The site on this ArsR family transcriptional regulator, from Actinomycetes, posed a problem of mixed chemistry. Short helical stretches and the loops beside them brought together acids, a lysine, histidines, greasy side chains and exposed backbone. An antibody Fv had to cover that surface while replacing the water around whichever polar groups it buried.

The target sequence was: MIEYEGQRSGETPEVHAPAAALFHGLADPTRLMILEHLRSGEHKVKELTDHLGLAQSTVSAHLSCLRDCGLVVSRPAGRASMYSLANAQLLFALLDDANHYIGLSSSHELDTHDFAEIHGNESTLGATL

The starting Fv was: VH: QVQLQESGPGLVAPSQSLSITCTVSGFSLTFYAVNWVRQPPGKGLEWLGMIAIDGSTNYNSALKSRLSISKDNSKSQVFLKMNSLHTDDTARYYCARNYYGAMDYWGQGTTVTVSS VL: DIVLTQSPASLSASVGETVTITCRASGNIGDSLAWYQQKQGKSPQLLVYYADTLLDGVPSRFSGSGSGTQYSLKINSLQPDDFGSYYCQHYGTFPHTFGGGTKLEIK

Computed backbone of the complex, before any changes:
Amino acid sequence: MIEYEGQRSGETPEVHAPAAALFHGLADPTRLMILEHLRSGEHKVKELTDHLGLAQSTVSAHLSCLRDCGLVVSRPAGRASMYSLANAQLLFALLDDANHYIGLSSSHELDTHDFAEIHGNESTLGATL
Amino acid sequence: QVQLQESGPGLVAPSQSLSITCTVSGFSLTFYAVNWVRQPPGKGLEWLGMIAIDGSTNYNSALKSRLSISKDNSKSQVFLKMNSLHTDDTARYYCARNYYGAMDYWGQGTTVTVSS
Amino acid sequence: DIVLTQSPASLSASVGETVTITCRASGNIGDSLAWYQQKQGKSPQLLVYYADTLLDGVPSRFSGSGSGTQYSLKINSLQPDDFGSYYCQHYGTFPHTFGGGTKLEIK
């Protein structure tokens, strides 16, 4: 009776392949910005390109990479695909830890824009981001 | 508070170059694209171009050969340069924050007069 | 380039009236259309994007509608503060362009 198969985990480079793929997906500033934007909810590719000012082919390639790495999911909505974070809570906990490791406090540009502030009324932080 | 403020030369001679600086605060240029728009006196709005978060640019087709938009993320500044000025380039120049392709926050604008 | 044609070029109306301004695109822009208000001497201010999405803080008497090449801004129960110029702008493709504007004047 020999049970050696259960001991291979953690002993070979292949056990790290899933984590390596995840970190590869995160290892791009533009992909990190796309992930930050998806924090506000699901979006079409067109909305991401419109907001970030990027070419559609650029955003589509990044979204494909993020989906292949398990960081985003897509669902059909008519002819468009809606993209969202696969697990926002885990992702941003991981990114917060990465920022602490780097020695930087997590500083996200919390953006609200609001008609009242532009027109002289007080703004509400976090109304849009 | 989200703010944008344009700073330009005021008066410029024809055939010279225009440089305008947009200084932003309350948001990051790594997260928002920025547009440039102008408005000649008594006339409508004209889109000049946009700089994306990654520094790539798109320009008004008619003005493309004379325009250059750049930025410095660390200084929170966006720059507009226009060469070979004509008197028709007299206008109020705005920078505006991109929001899903629209422009949700605008600077007060700076007037540039192109005259001998 | 996509040309936006606004109608009417000017419009007179009284406080309390409902007005509609139209914007026609020379090609399909996929609802990538915004509306702006500009009061004399001031910067433009965004009202609506994606044809019908009202920016937070904009009064609900403003509404956008349309699709494809035909778009409208409706202002219910005009207030004194609503008089000024209105512009449509598309971002369906580059370059972005503005309509020619509509001046809304008090009757």

Numbering runs sequentially along each chain, without an antibody numbering scheme. Binder residues carry VH or VL, and all others belong to the target. Every structure and binding effect described here was computed, and none was measured.

In the starting model, VH CDR-H2 lay against the target's L52, G53 and L54. CDR-H3 met the helix bearing D50 and H51 and also reached D111 and H113, while VL addressed K46, E47 and D50. Each design was built on the best one so far, the incumbent, and compared with it.

Given VH I53P and VH Y100E, the model expected diminished binding. VH I53 had rested against M33 and L52 and shared a backbone hydrogen bond with L52, while VH Y100 had covered H43, E47 and H51. The variant could not be placed reliably, so its contacts were unknown. Proline lacks a backbone NH, and glutamate would bring negative charge near E47 and D50, so either could have been responsible.

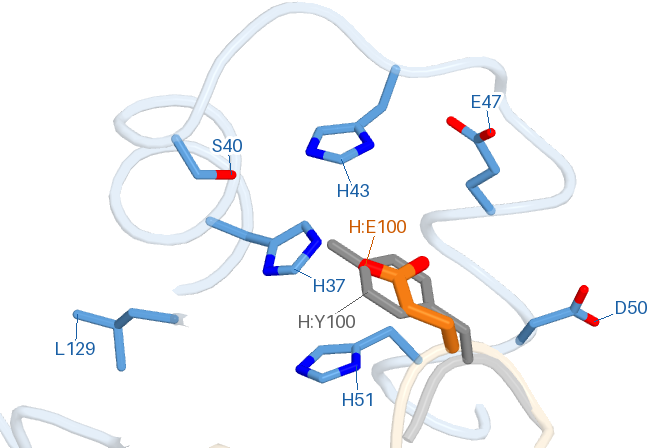
VH Y100E is laid onto the earlier pose near H43, E47 and H51, with the old side chain gray, the new one orange and target residues blue. The close-ups each come from a single predicted structure, whose polar contacts are dashed; the text counts only contacts that most of the models share.

Adding VH F31R and VH Y100H to the starting Fv was predicted to make binding far weaker. VH F31 had leaned on M33, and again no dependable pose emerged. Histidine kept a ring at VH 100, but a smaller, more polar one that might have covered the target less well. The arginine's share in the loss could not be separated.

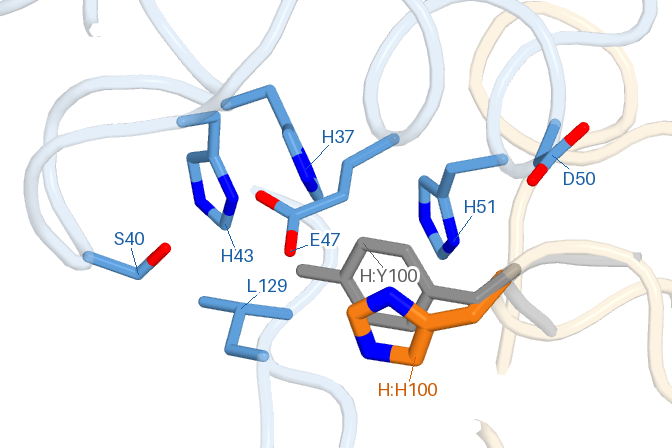
VH Y100H is laid onto the earlier pose beside H37, H43, E47 and H51.

As a variant of the incumbent, VH D54N with VH Y105F was computed to be about equally effective, and it was not retained. The asparagine sat against L54 as the aspartate had, suggesting that charge mattered little there. The phenylalanine did not maintain the tyrosine's contact with H113. As the pose shifted, VH Y99 and VH D104 also let go of H113, and VH R97 lost its salt bridge to D111. That outlying patch therefore seemed dispensable.

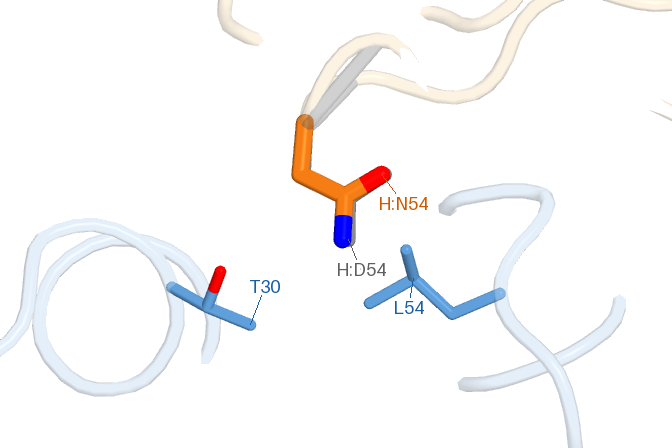
VH D54N appears with T30 and L54, the old binder laid onto the new pose.

Following VH A33L and VH Y99L, the target was expected to be bound far worse than by the incumbent. VH A33 had only grazed H51, L52 and G53, and VH Y99 had lain against H51 and H113. The new pose was too uncertain to read. Leucine may have overfilled the small space at VH 33, though the lost ring could also have contributed.

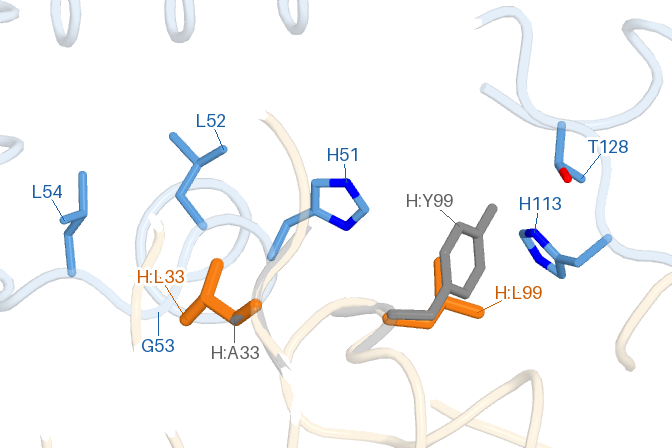
VH Y99L and VH A33L are laid onto the earlier pose near H51, L52, G53 and H113.

Relative to the incumbent, VL Y50R with VL G92L made a much poorer predicted binder. VL Y50 had rested on E47 and hydrogen-bonded to D50, while VL G92 had just brushed K46. Arginine might look suited to those acids, yet no trustworthy pose resulted. Plausibly its flexible chain could not stand in for a flat ring, or leucine crowded the space that glycine had left open.

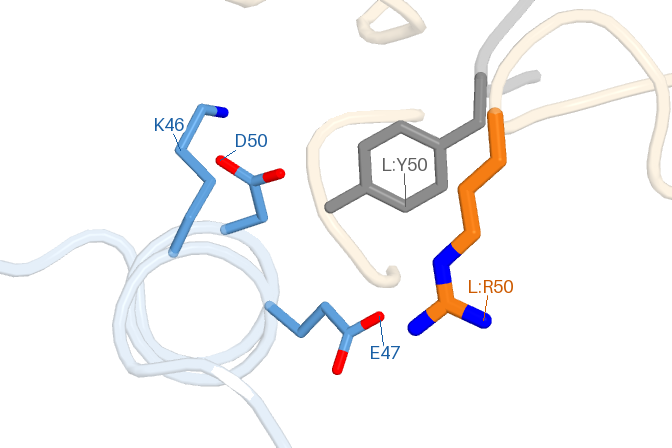
VL Y50R is shown with K46, E47 and D50.

Given VH F31K and VH Y32F, the model expected improved binding, and this design became the incumbent. Where the phenylalanine had pressed on M33, the lysine made glancing contacts with residues including M33, E36 and E109. VH F32 stayed on H51 but dropped the tyrosine's contact with D111, and the shifted pose also lacked the VH R97 salt bridge. A positive charge near acids may have helped, although arginine had appeared there in a much weaker pair. The contacts did not clearly explain the gain.

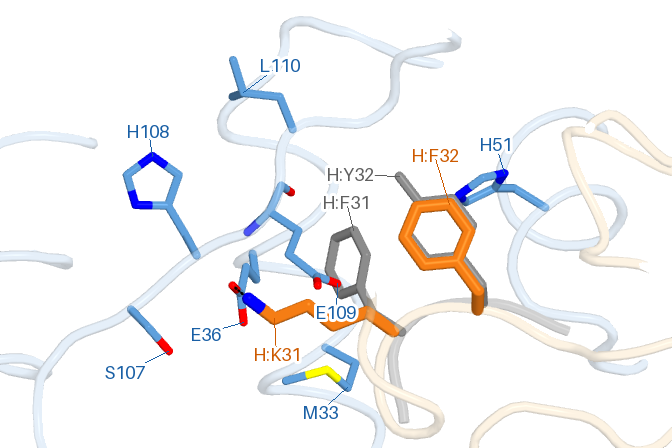
VH F31K and VH Y32F are shown with M33, E36, H51 and E109.

Adding VH A52G alone was predicted to make binding tighter, and it was carried forward. The alanine had sat against G53, whereas the glycine only skimmed L52 and G53. In the adjusted pose, VH S56 hydrogen-bonded to the G53 backbone, VH I53 reached L54 and VH K31 settled on M33, while VH Y105 left I118. Removing a methyl group apparently let CDR-H2 seat better against the target loop, so that its neighbors gained more than the position itself gave up.

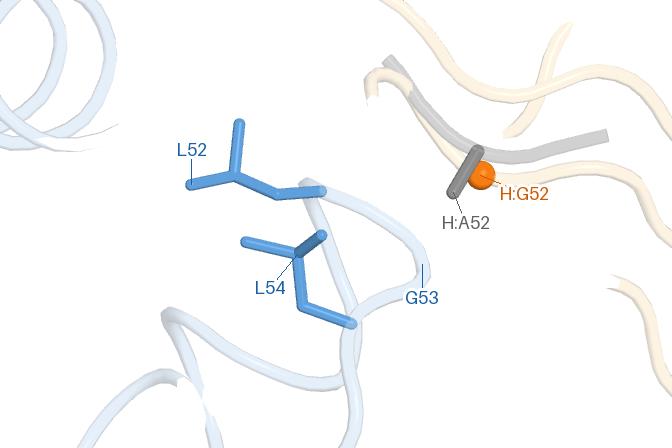
VH A52G is shown beside L52, G53 and L54.

As a variant of the new incumbent, VH S56N with VL S32H was a far weaker binder in the model. The asparagine preserved the hydrogen bond to G53, and the histidine pressed on K46, which the serine had scarcely reached. However, the pose moved, VL Y50 lost its hydrogen bond to D50, and VL Y91 came away from the same residue. The bulkier histidine may have pushed VL off the helix, though neither replacement was tested alone.

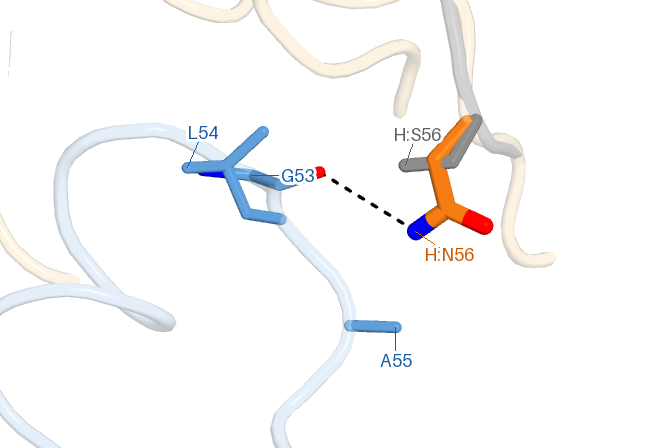
VH S56N appears with G53, L54 and A55, the old binder laid onto the new pose.

Following VH T30R and VL Y91T, the target was expected to be bound better, and the pair entered the incumbent. Arginine, like threonine before it, hardly met M33. VL Y91 had lain against D50 and hydrogen-bonded to K46 through backbone, whereas its replacement only brushed D50. The pose shifted and VL D31 gained a salt bridge with K46. Shedding the large ring may have allowed that pairing, but credit could not be assigned to either replacement.

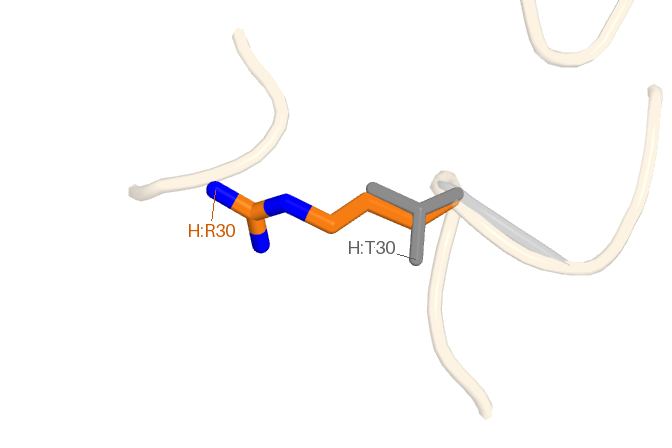
VH T30R is shown with the old binder laid onto the new pose, and no target residue is near enough to be drawn.

Relative to that incumbent, restoring two starting residues through VH K31F and VH G52A made a poorer predicted binder. The phenylalanine added E36 and E122 to the lysine's contact with M33, and VH S28 also reached E122. Alanine returned to G53, and the VH S56 hydrogen bond disappeared. This agreed with the earlier single replacement at VH 52 and suggested that extra peripheral contact could not offset a less well seated loop.

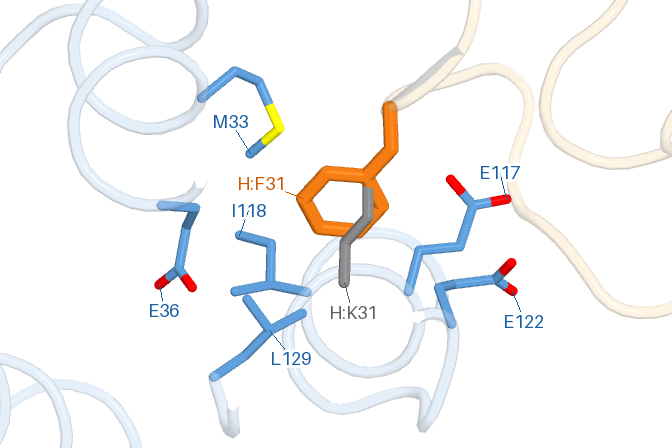
VH K31F appears with M33, E36 and E122, the old binder laid onto the new pose.

Given VH K31M and VL D31T, the model expected greatly diminished binding. Methionine lay against M33 just as lysine had, but threonine held no lasting contact where aspartate had paired with K46. The missing salt bridge was the likelier cause, although removal of the lysine's charge could also have mattered.

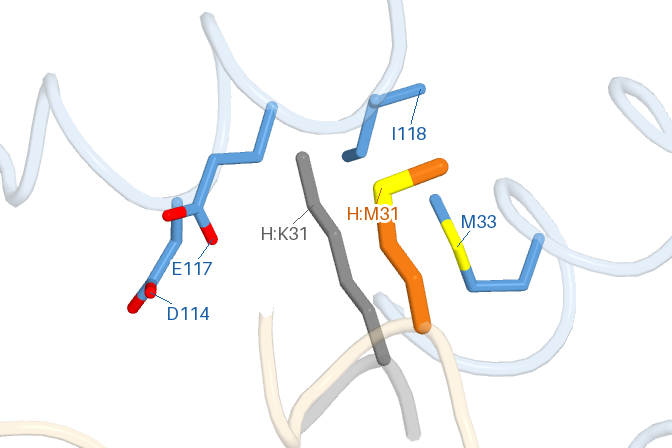
VH K31M is shown with M33, D114, E117 and I118.

Adding VH D54F to the incumbent was predicted to make binding much weaker. The aspartate had rested on L54, but the ring lay against P29, T30 and M33 instead, and the altered pose separated VH I53 from L54. Since asparagine had been tolerated here, bulk and greasiness seemed more likely culprits than loss of charge.

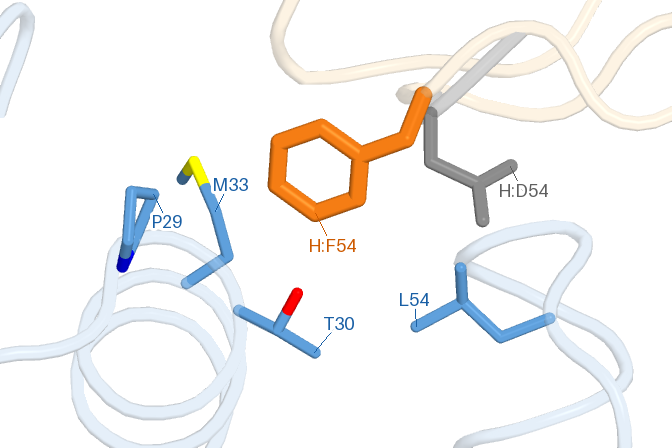
VH D54F appears with P29, T30, M33 and L54, the old binder laid onto the new pose.

As a variant of the incumbent, VH I53N was computed to be a far weaker binder. Isoleucine had nestled among M33, L52 and L54 while bonding to the L52 backbone, and with asparagine no credible pose was found. An amide would probably shed water there without finding polar partners. Together with the earlier proline design, this pointed to a need for a hydrophobic side chain on an ordinary backbone.

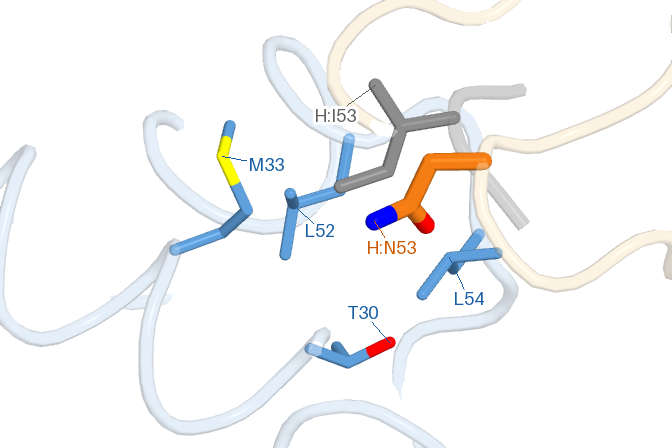
VH I53N is shown among T30, M33, L52 and L54.

Following VH M50Q and VH Y99T, the target was expected to be bound about as well as by the incumbent, which stayed in place. Glutamine, like methionine, only skirted G53. Threonine kept just a light touch on H51, and VH K31 slipped off M33. The VH 99 ring thus seemed inessential, which cast more suspicion on VH A33L in the earlier leucine pair.

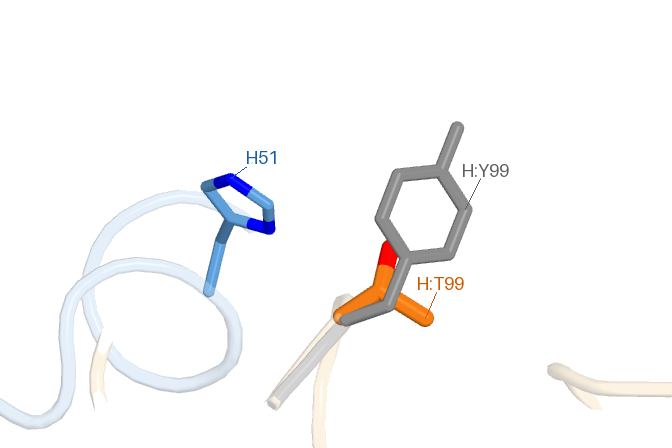
VH Y99T appears with H51, the old binder laid onto the new pose.

The best design overall carried VH T30R, VH F31K, VH Y32F, VH A52G and VL Y91T. Its predicted binding was far better than that of the starting Fv, with moderate confidence in the modelled interface.

Its sequence was: VH: QVQLQESGPGLVAPSQSLSITCTVSGFSLRKFAVNWVRQPPGKGLEWLGMIGIDGSTNYNSALKSRLSISKDNSKSQVFLKMNSLHTDDTARYYCARNYYGAMDYWGQGTTVTVSS VL: DIVLTQSPASLSASVGETVTITCRASGNIGDSLAWYQQKQGKSPQLLVYYADTLLDGVPSRFSGSGSGTQYSLKINSLQPDDFGSYYCQHTGTFPHTFGGGTKLEIK

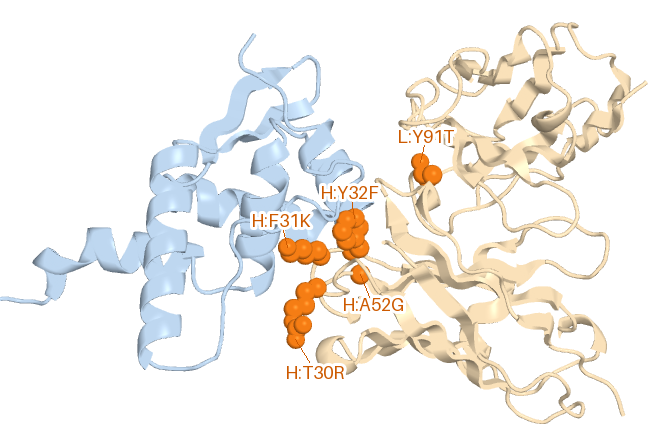
The whole final complex shows the target in pale blue and the binder in pale orange, with side chains that differ from the start as orange spheres.

The predictions favored a close fit along the target from K46 to L54. On the loop side, that meant hydrophobic VH I53 among M33, L52 and L54, glycine at VH 52, a modest polar residue at VH 54, and VH S56 bonding to the G53 backbone. On the helix, VH N98 and VH G101 bonded to the backbone around D50 and H51, VH F32 rested on H51, and VH Y100 spanned H37, H43, E47 and H51. VL contributed tyrosine at 50 for E47 and D50, with an acid at 31 and a small serine at 32 for K46, though these preferences, like that for VH Y100, rested on paired replacements.

The clearest things to avoid were a polar side chain at VH 53 and a large ring at VH 54. Added bulk at VH 33, VL 32 and VL 92 was also suspect. Contacts with D111 and H113 appeared expendable, and the model repeatedly preferred preserving the central fit to gaining new contacts around it.